# Recognition of an SH3 domain-containing protein by a helical minibinder

The target was an SH3 domain-containing protein from Clupeocephala: MNHPLHFALLLLSLGFLCQTTTNAVLMDKLAYSKICADEECSYALSMAVALDDFTAPDCRFINIRKDQMIYVYSKLTPEEGTGVFWSGSVYSERYVDQMGILGYFPSNLVKETTKFKKDTDTVAIPTADVDFYCF

The starting binder had 90 residues: GLEEEYREVLAEAKRRLKGRNPEAYRLVRKLLRVYRLMLHQGKVSEELIEAFRRLQREIVEERFADDEEARRLLRRLAEIIVRVIRRRNQ

Computed backbone of the complex, before any changes:
């Protein structure tokens, strides 16, 4: 088994379906509290559009390109001396293996186009170590 | 409808997998996020749909060969996603 097609399919599948097969690297927390639609942040808060490009500085963050559609799943409560970050996933037909991956990005680089949850119906919860694992 | 079905899969995955197979649970949640992204896009080619399904079958069968419940839930999610995409493409 040494065909380039098999390796390409495995690499795409690992990037698309699973970031769970390797030892996770715990990164420093960006915040100690977050706002979500539900206690597990399973439902999106909003849909947004990227206003500009953003290149992830490390694996906690996700690359964003201008005009990409983003589903926002959490909004970190800012800590003193840190930026305001949200987490979400981005739509990309070009990089199908990136769909469904969650990552952080600066909130000022996106504009919410549809809110799915009223601000009064959101929950504030503490962040967990897994929120900042790199897989 | 499809939204209820998606919520049922998430609830079942939380009950059946979260404590026992957290790797599979994280993958179920990733697929639910893919479902959301696909829900709001325009038409997607059948070739891309077939590639997505083939990749999922190969990884699910190999990665979770010893966990039938995980495979069942992952397959069900993949079918839900494909049905959403096909309805959008009509």
């Amino acid at each position: 088994m040494n065909h380039p097609l098999h390796f390409a399919l495995l690499l795409l599948s690992l990037g698309f379906l699973c970031q769970t097969t390797t030892n996770a690297v715990l990164m420093d927390k960006l915040a100690y509290s977050k706002i979500c639609a539900d206690e597990e942040c399973s439902y999106a808060l909003s849909m947004a559009v990227a206003l500009d490009d953003f290149t992830a500085p490390d694996c906690r963050f996700i690359n964003i390109r201008k005009d990409q559609m983003i589903y926002v799943y959490s909004k970190l409560t800012p800590e003193e001396g840190t930026g305001v970050f949200w987490s979400g996933s981005v739509y990309s037909e070009r990089y199908v293996d990136q769909m469904g991956i969650l990552g952080y990005f600066p909130s000022n680089l996106v504009k919410e186009t549809t809110k799915f949850k009223k601000d009064t119906d959101t929950v504030a919860i503490p962040t967990a170590d897994v929120d900042f694992y790199c897989f | 409808g499809l939204e209820e079905e998606y919520r049922e899969v998430l609830a079942e995955a939380k009950r059946r997998l979260k404590g026992r197979n957290p790797e599979a649970y994280r993958l179920v949640r990733k697929l639910l996020r893919v479902y959301r992204l696909m829900l709001h896009q325009g038409k997607v080619s059948e070739e891309l749909i077939e590639a997505f399904r083939r990749l999922q079958r190969e990884i699910v069968e190999e990665r979770f060969a010893d966990d039938e419940e995980a495979r069942r839930l992952l397959r069900r999610l993949a079918e839900i996603i494909v049905r959403v995409i096909r309805r959008r493409n009509q």

The site centred on target strands bearing Met69, Tyr71, Tyr73 and Ser89. Around them lay loop residues Glu40 to Ala44, Tyr91 and Met99 to Leu102, and a short helix containing Val96 and Asp97. The binder met this surface mainly through its second helix.

All structures and outcomes were computed, and none was measured. Each mutant was made from and compared with the incumbent, the best design up to that point.

## The middle of helix 2 and its flanks

R33H replaced a binder arginine that lay against target Tyr73, Gly100 and Leu102 and hydrogen-bonded to the Gly100 backbone. The mutant ranked far worse and was set aside. It could not be placed reliably on the target, perhaps because histidine lacked arginine's reach and steady positive charge.

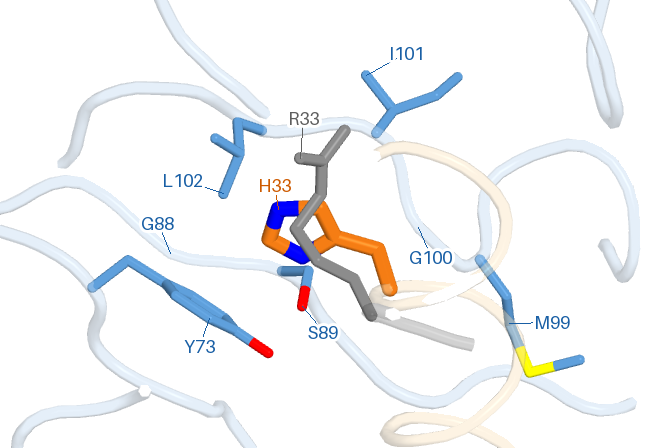
R33H laid onto the incumbent's pose near target Tyr73, Gly100 and Leu102, with the old side chain gray, the new one orange and target residues blue. In every panel, a dashed line is a polar contact in that particular model; some don't hold up in repeat predictions, and the text doesn't count them.

K18E/L55I altered a loop lysine that formed a salt bridge with target Glu40 and a helix 3 leucine that touched target Leu9. The pair was predicted to weaken binding greatly and was dropped. No dependable complex emerged. Repulsion between the new glutamate and Glu40 was plausible, but neither mutation was tested alone.

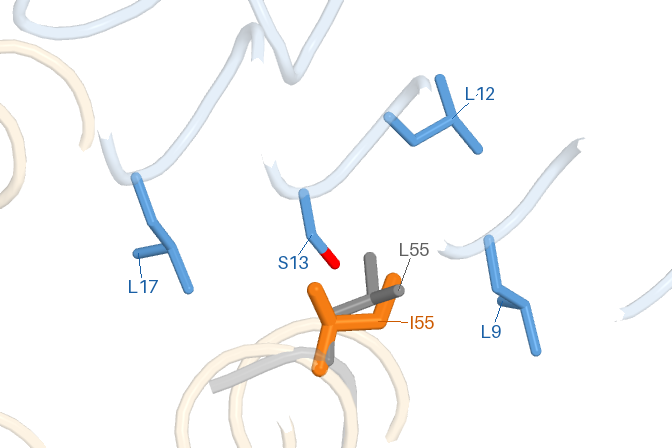
L55I overlaid on the incumbent's pose beside target Leu9, Leu12 and Leu17.

## Positions facing the strands and the Gly100 loop

L37I moved the branch point of a helix 2 side chain that contacted target Met69, Ser89, Val90, Tyr91 and Met99. It ranked better and became the incumbent. The binder shifted, setting Ile37 against target Tyr71 and Tyr91. Binder Arg36 gained the target's Ser42 backbone and Tyr43, binder His40 reached target Phe116, and binder Tyr6, Arg7 and Leu10 left Tyr43. Branching nearer the backbone may have seated the helix better on the aromatic rings.

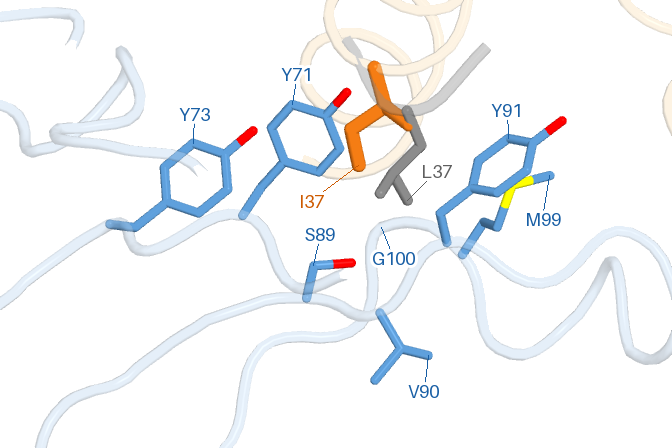
L37I among target Tyr71, Tyr73, Tyr91 and Met99.

Q41R changed a loop glutamine just beyond helix 2, which now touched target Met69 and Tyr91 and hydrogen-bonded to Tyr71. The mutation was predicted to be severely damaging and was not kept. The binding geometry was uncertain, but a longer, charged side chain may have fitted poorly beside the tyrosines.

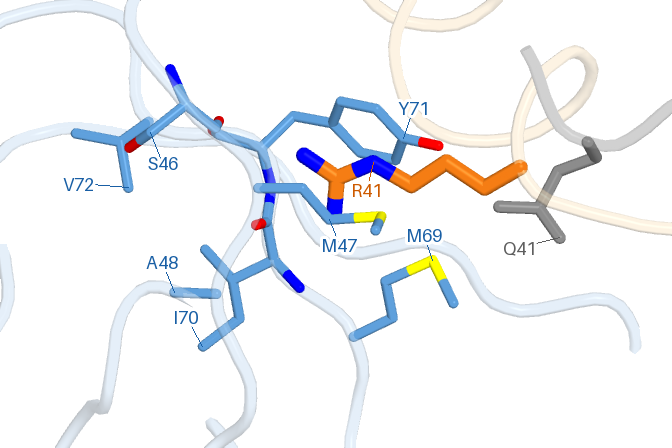
Q41R superimposed on the incumbent's pose near target Met47, Met69 and Tyr71.

R33G removed the binder side chain that still rested on target Tyr73, Gly100 and Leu102. This mutant ranked far below the incumbent and had no credible placement. Lost packing and glycine's tendency to loosen helices could both have contributed.

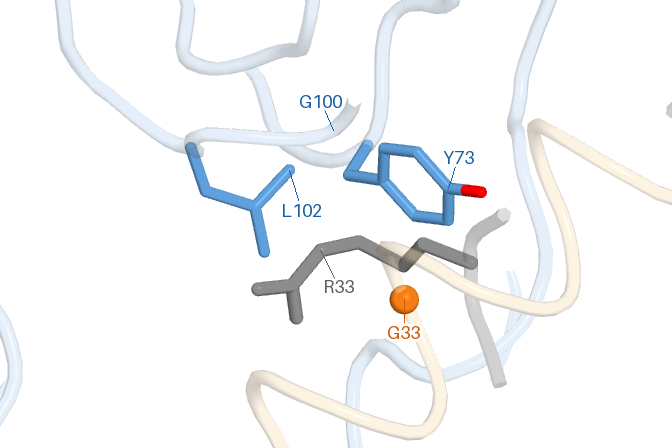
R33G with target Tyr73, Gly100 and Leu102.

K30R/Q41P exchanged a helix 2 lysine touching target Gly100 together with the glutamine bonded to target Tyr71. Predicted binding fell sharply, and the pair was discarded. The model settled on no clear arrangement. Proline could have distorted the loop and could not supply glutamine's hydrogen bond, although its effect was not isolated.

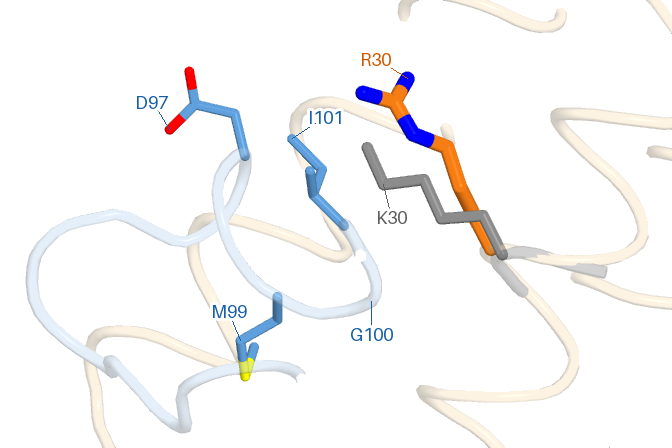
K30R laid onto the incumbent's pose near target Asp97, Met99, Gly100 and Ile101.

## Helix 3 and the Val96 patch

L48D put a short acid in place of a binder leucine that nestled against target Glu93, Val96 and Met99. It ranked far worse, so leucine stayed. No trustworthy pose was found; a carboxylate was probably ill suited to nonpolar neighbours and the nearby Glu93.

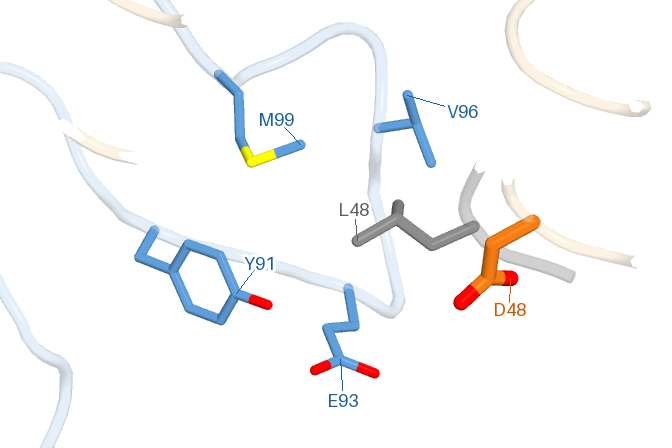
L48D overlaid on the incumbent's pose among target Tyr91, Glu93, Val96 and Met99.

L48E offered the same target patch an acid one methylene longer. It too was predicted to be highly damaging, with the complex unresolved. Extra reach brought no rescue, suggesting that negative charge or lost hydrophobic packing was the difficulty.

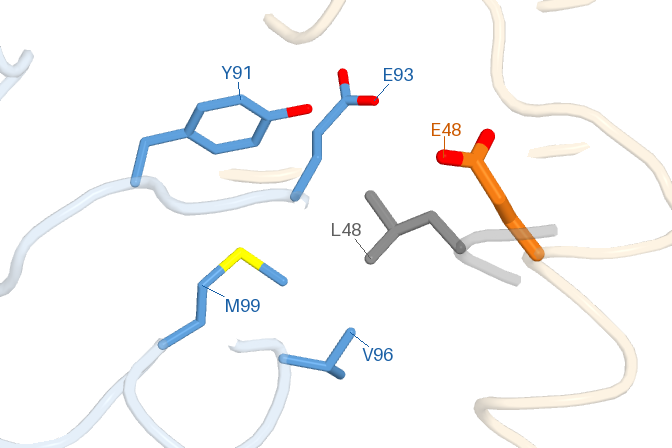
L48E overlaid on the incumbent's pose among target Tyr91, Glu93, Val96 and Met99.

## The contact face of helix 2

I37V trimmed one carbon from the binder residue lying on target Tyr71 and Tyr91. The mutant ranked far worse, and isoleucine was retained. Valine kept both tyrosines and added target Met99. Helix 1 gained contacts with target Glu40, Ser42 and Tyr43, while binder Arg36 lost its bond to the Ser42 backbone. These changes did not readily explain so large a drop.

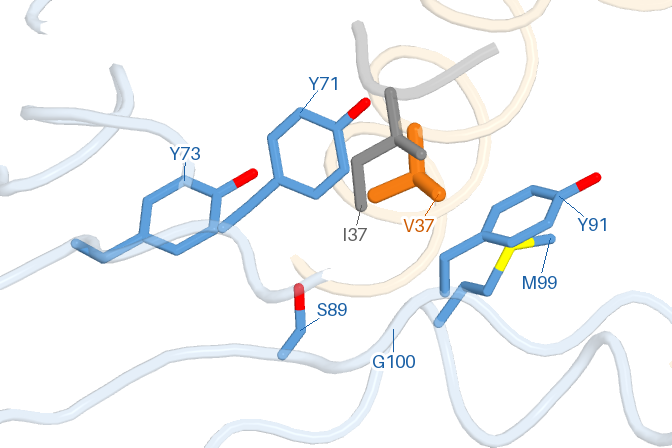
I37V beside target Tyr71, Tyr91 and Met99.

K30L substituted a branched hydrocarbon for the binder lysine next to target Gly100. It was predicted to weaken binding substantially and was rejected. Its contacts could not be assigned, but this loop, with its backbone carbonyls and nearby Asp97, may have preferred a positive partner.

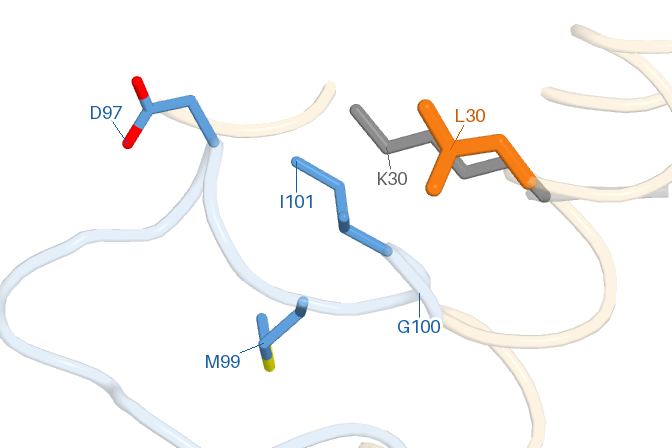
K30L superimposed on the incumbent's pose near target Asp97, Gly100 and Ile101.

K30M kept an unbranched, flexible chain at that Gly100 contact while removing the charge. It also ranked far below the incumbent, without a convincing pose. A lysine-like shape was apparently insufficient.

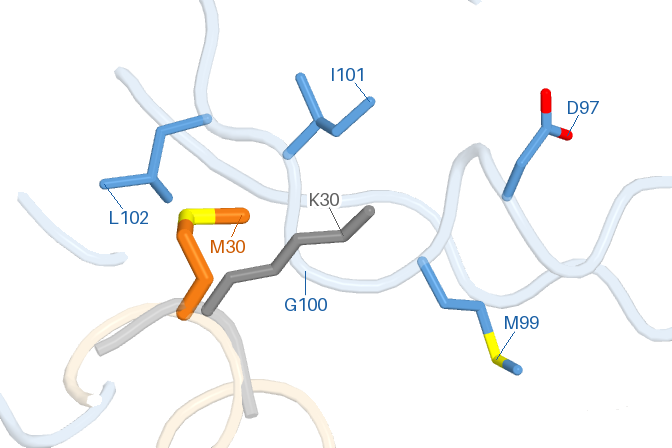
K30M superimposed on the incumbent's pose near target Asp97, Met99 and Gly100.

R33T placed a small polar residue where the binder's arginine spanned target Tyr73 and Leu102 and bonded to the Gly100 backbone. The predicted damage was large, and arginine remained. The binder's position was left undefined; threonine was probably too short, and carried no charge.

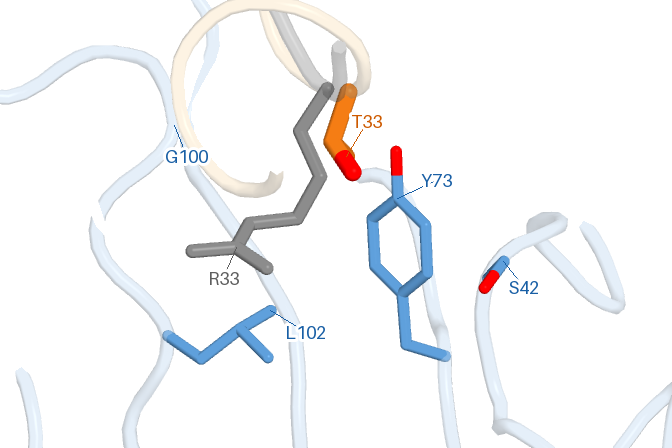
R33T laid onto the incumbent's pose near target Tyr73, Gly100 and Leu102.

## The target loops on either side of helix 2

K30R/R36E changed the lysine on target Gly100 and an arginine that hydrogen-bonded to target Tyr43 and the Ser42 backbone. The pair was predicted to strengthen binding, and both mutations were carried forward. In a shifted pose, binder Arg30 bonded to the backbones of target Asp97 and Met99 and lay along Gly100 and Ile101. Binder Glu36 touched target Tyr43 and Ala44, bonding to the Ala44 backbone and to Tyr73. Binder Tyr6 regained target Tyr43, while binder Leu48 lost target Met99. A hydrogen-bond donor facing carbonyls and an acceptor facing amide and hydroxyl groups offered a likely explanation, but neither mutation could be credited separately.

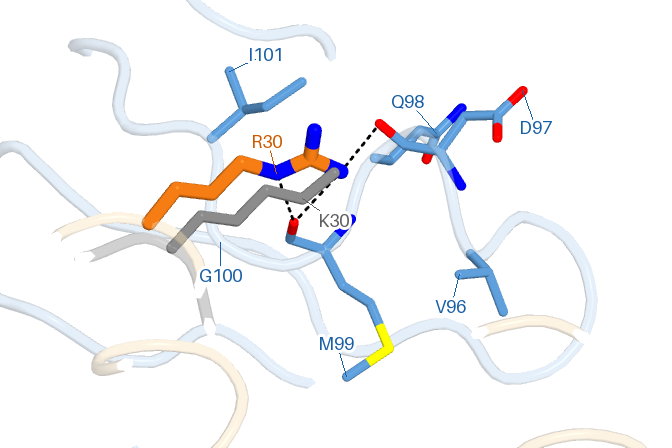
K30R with target Asp97, Met99, Gly100 and Ile101.

L32N replaced a helix 2 leucine that had no consistent contact with the target. This mutant ranked better and took over as incumbent. Asparagine only grazed target Ser42 and Tyr43. Meanwhile, binder Leu48 recovered target Met99, and binder Tyr6 left Tyr43. A polar residue may have suited this rim, though the contacts gave no clear cause.

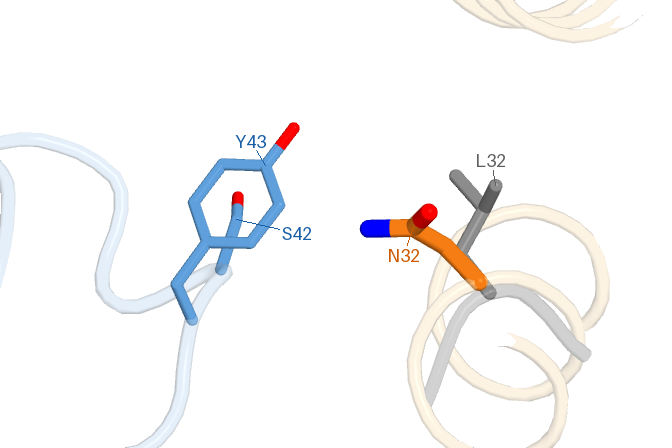
L32N beside target Ser42 and Tyr43.

## The tyrosine surface

I37Y introduced a large aromatic ring where the binder's isoleucine met target Tyr71 and Tyr91. It was predicted to be strongly damaging and was not adopted. Tyrosine kept those partners, added target Met99 and Gly100, and hydrogen-bonded to Ser89. Binder Lys14 and Lys18 engaged target Glu40, and binder Arg29 traded target Ser42 for the Cys41 backbone. However, binder Val34 lost target Met99 and binder Glu36 lost its packing against target Ala44. The ring's bulk may have unsettled its neighbours.

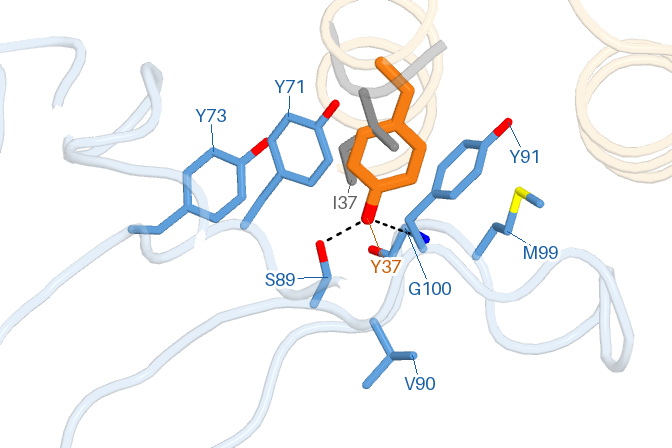
I37Y among target Tyr71, Ser89, Tyr91, Met99 and Gly100.

R33N put a short, neutral amide in place of the arginine that touched target Tyr73 and Leu102 and bonded to the Gly100 backbone. It ranked far worse, leaving the incumbent unchanged. Asparagine preserved those contacts, yet binder Arg29 lost its bonds to target Glu40 and Ser42, and binder Glu36 no longer packed against target Ala44. Arginine's length or charge therefore seemed to matter beyond the hydrogen bond itself.

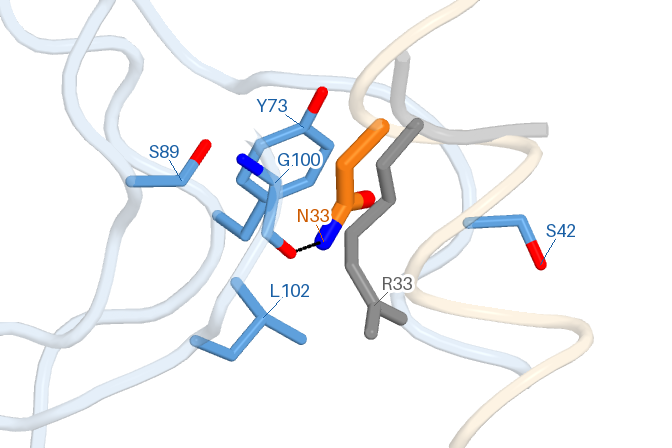
R33N with target Ser42, Tyr73, Gly100 and Leu102.

## The interface as a whole

The best design carried K30R/L32N/R36E/L37I and ranked far better than the start, with a confidently predicted interface.

Its sequence was: GLEEEYREVLAEAKRRLKGRNPEAYRLVRRLNRVYEIMLHQGKVSEELIEAFRRLQREIVEERFADDEEARRLLRRLAEIIVRVIRRRNQ

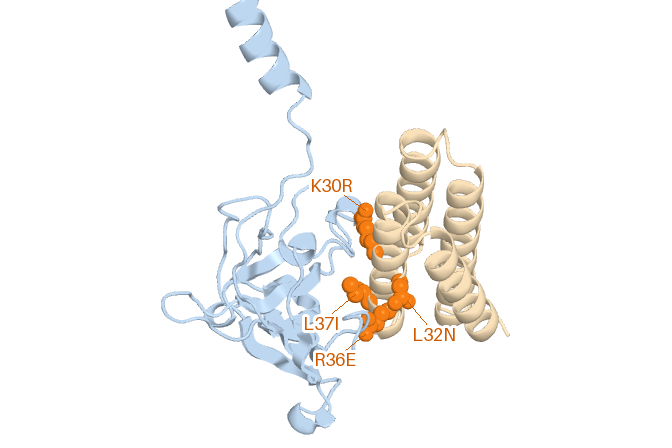
The whole final complex, with the target pale blue, the binder pale orange and the side chains of K30R/L32N/R36E/L37I as orange spheres.

The predictions favored a binder whose second helix combined closely fitted packing with hydrogen bonds to the target's backbone. Binder position 33 called for arginine, reaching target Tyr73, Gly100 and Leu102. Position 37 did best with isoleucine against target Tyr71 and Tyr91. Position 30 favored a long, positive side chain, and Arg30 together with Glu36 engaged the target loops on both sides. Binder Gln41 supplied a neutral amide to target Tyr71, binder Leu48 covered target Val96 and Met99, and asparagine was preferred to leucine at peripheral position 32.

The predictions disfavored shorter residues at binder position 33, nonpolar ones at 30, acids at 48, arginine at 41, and valine or tyrosine at 37. Preserving or adding contacts was not enough: the fit of the helix as a whole appeared to matter more.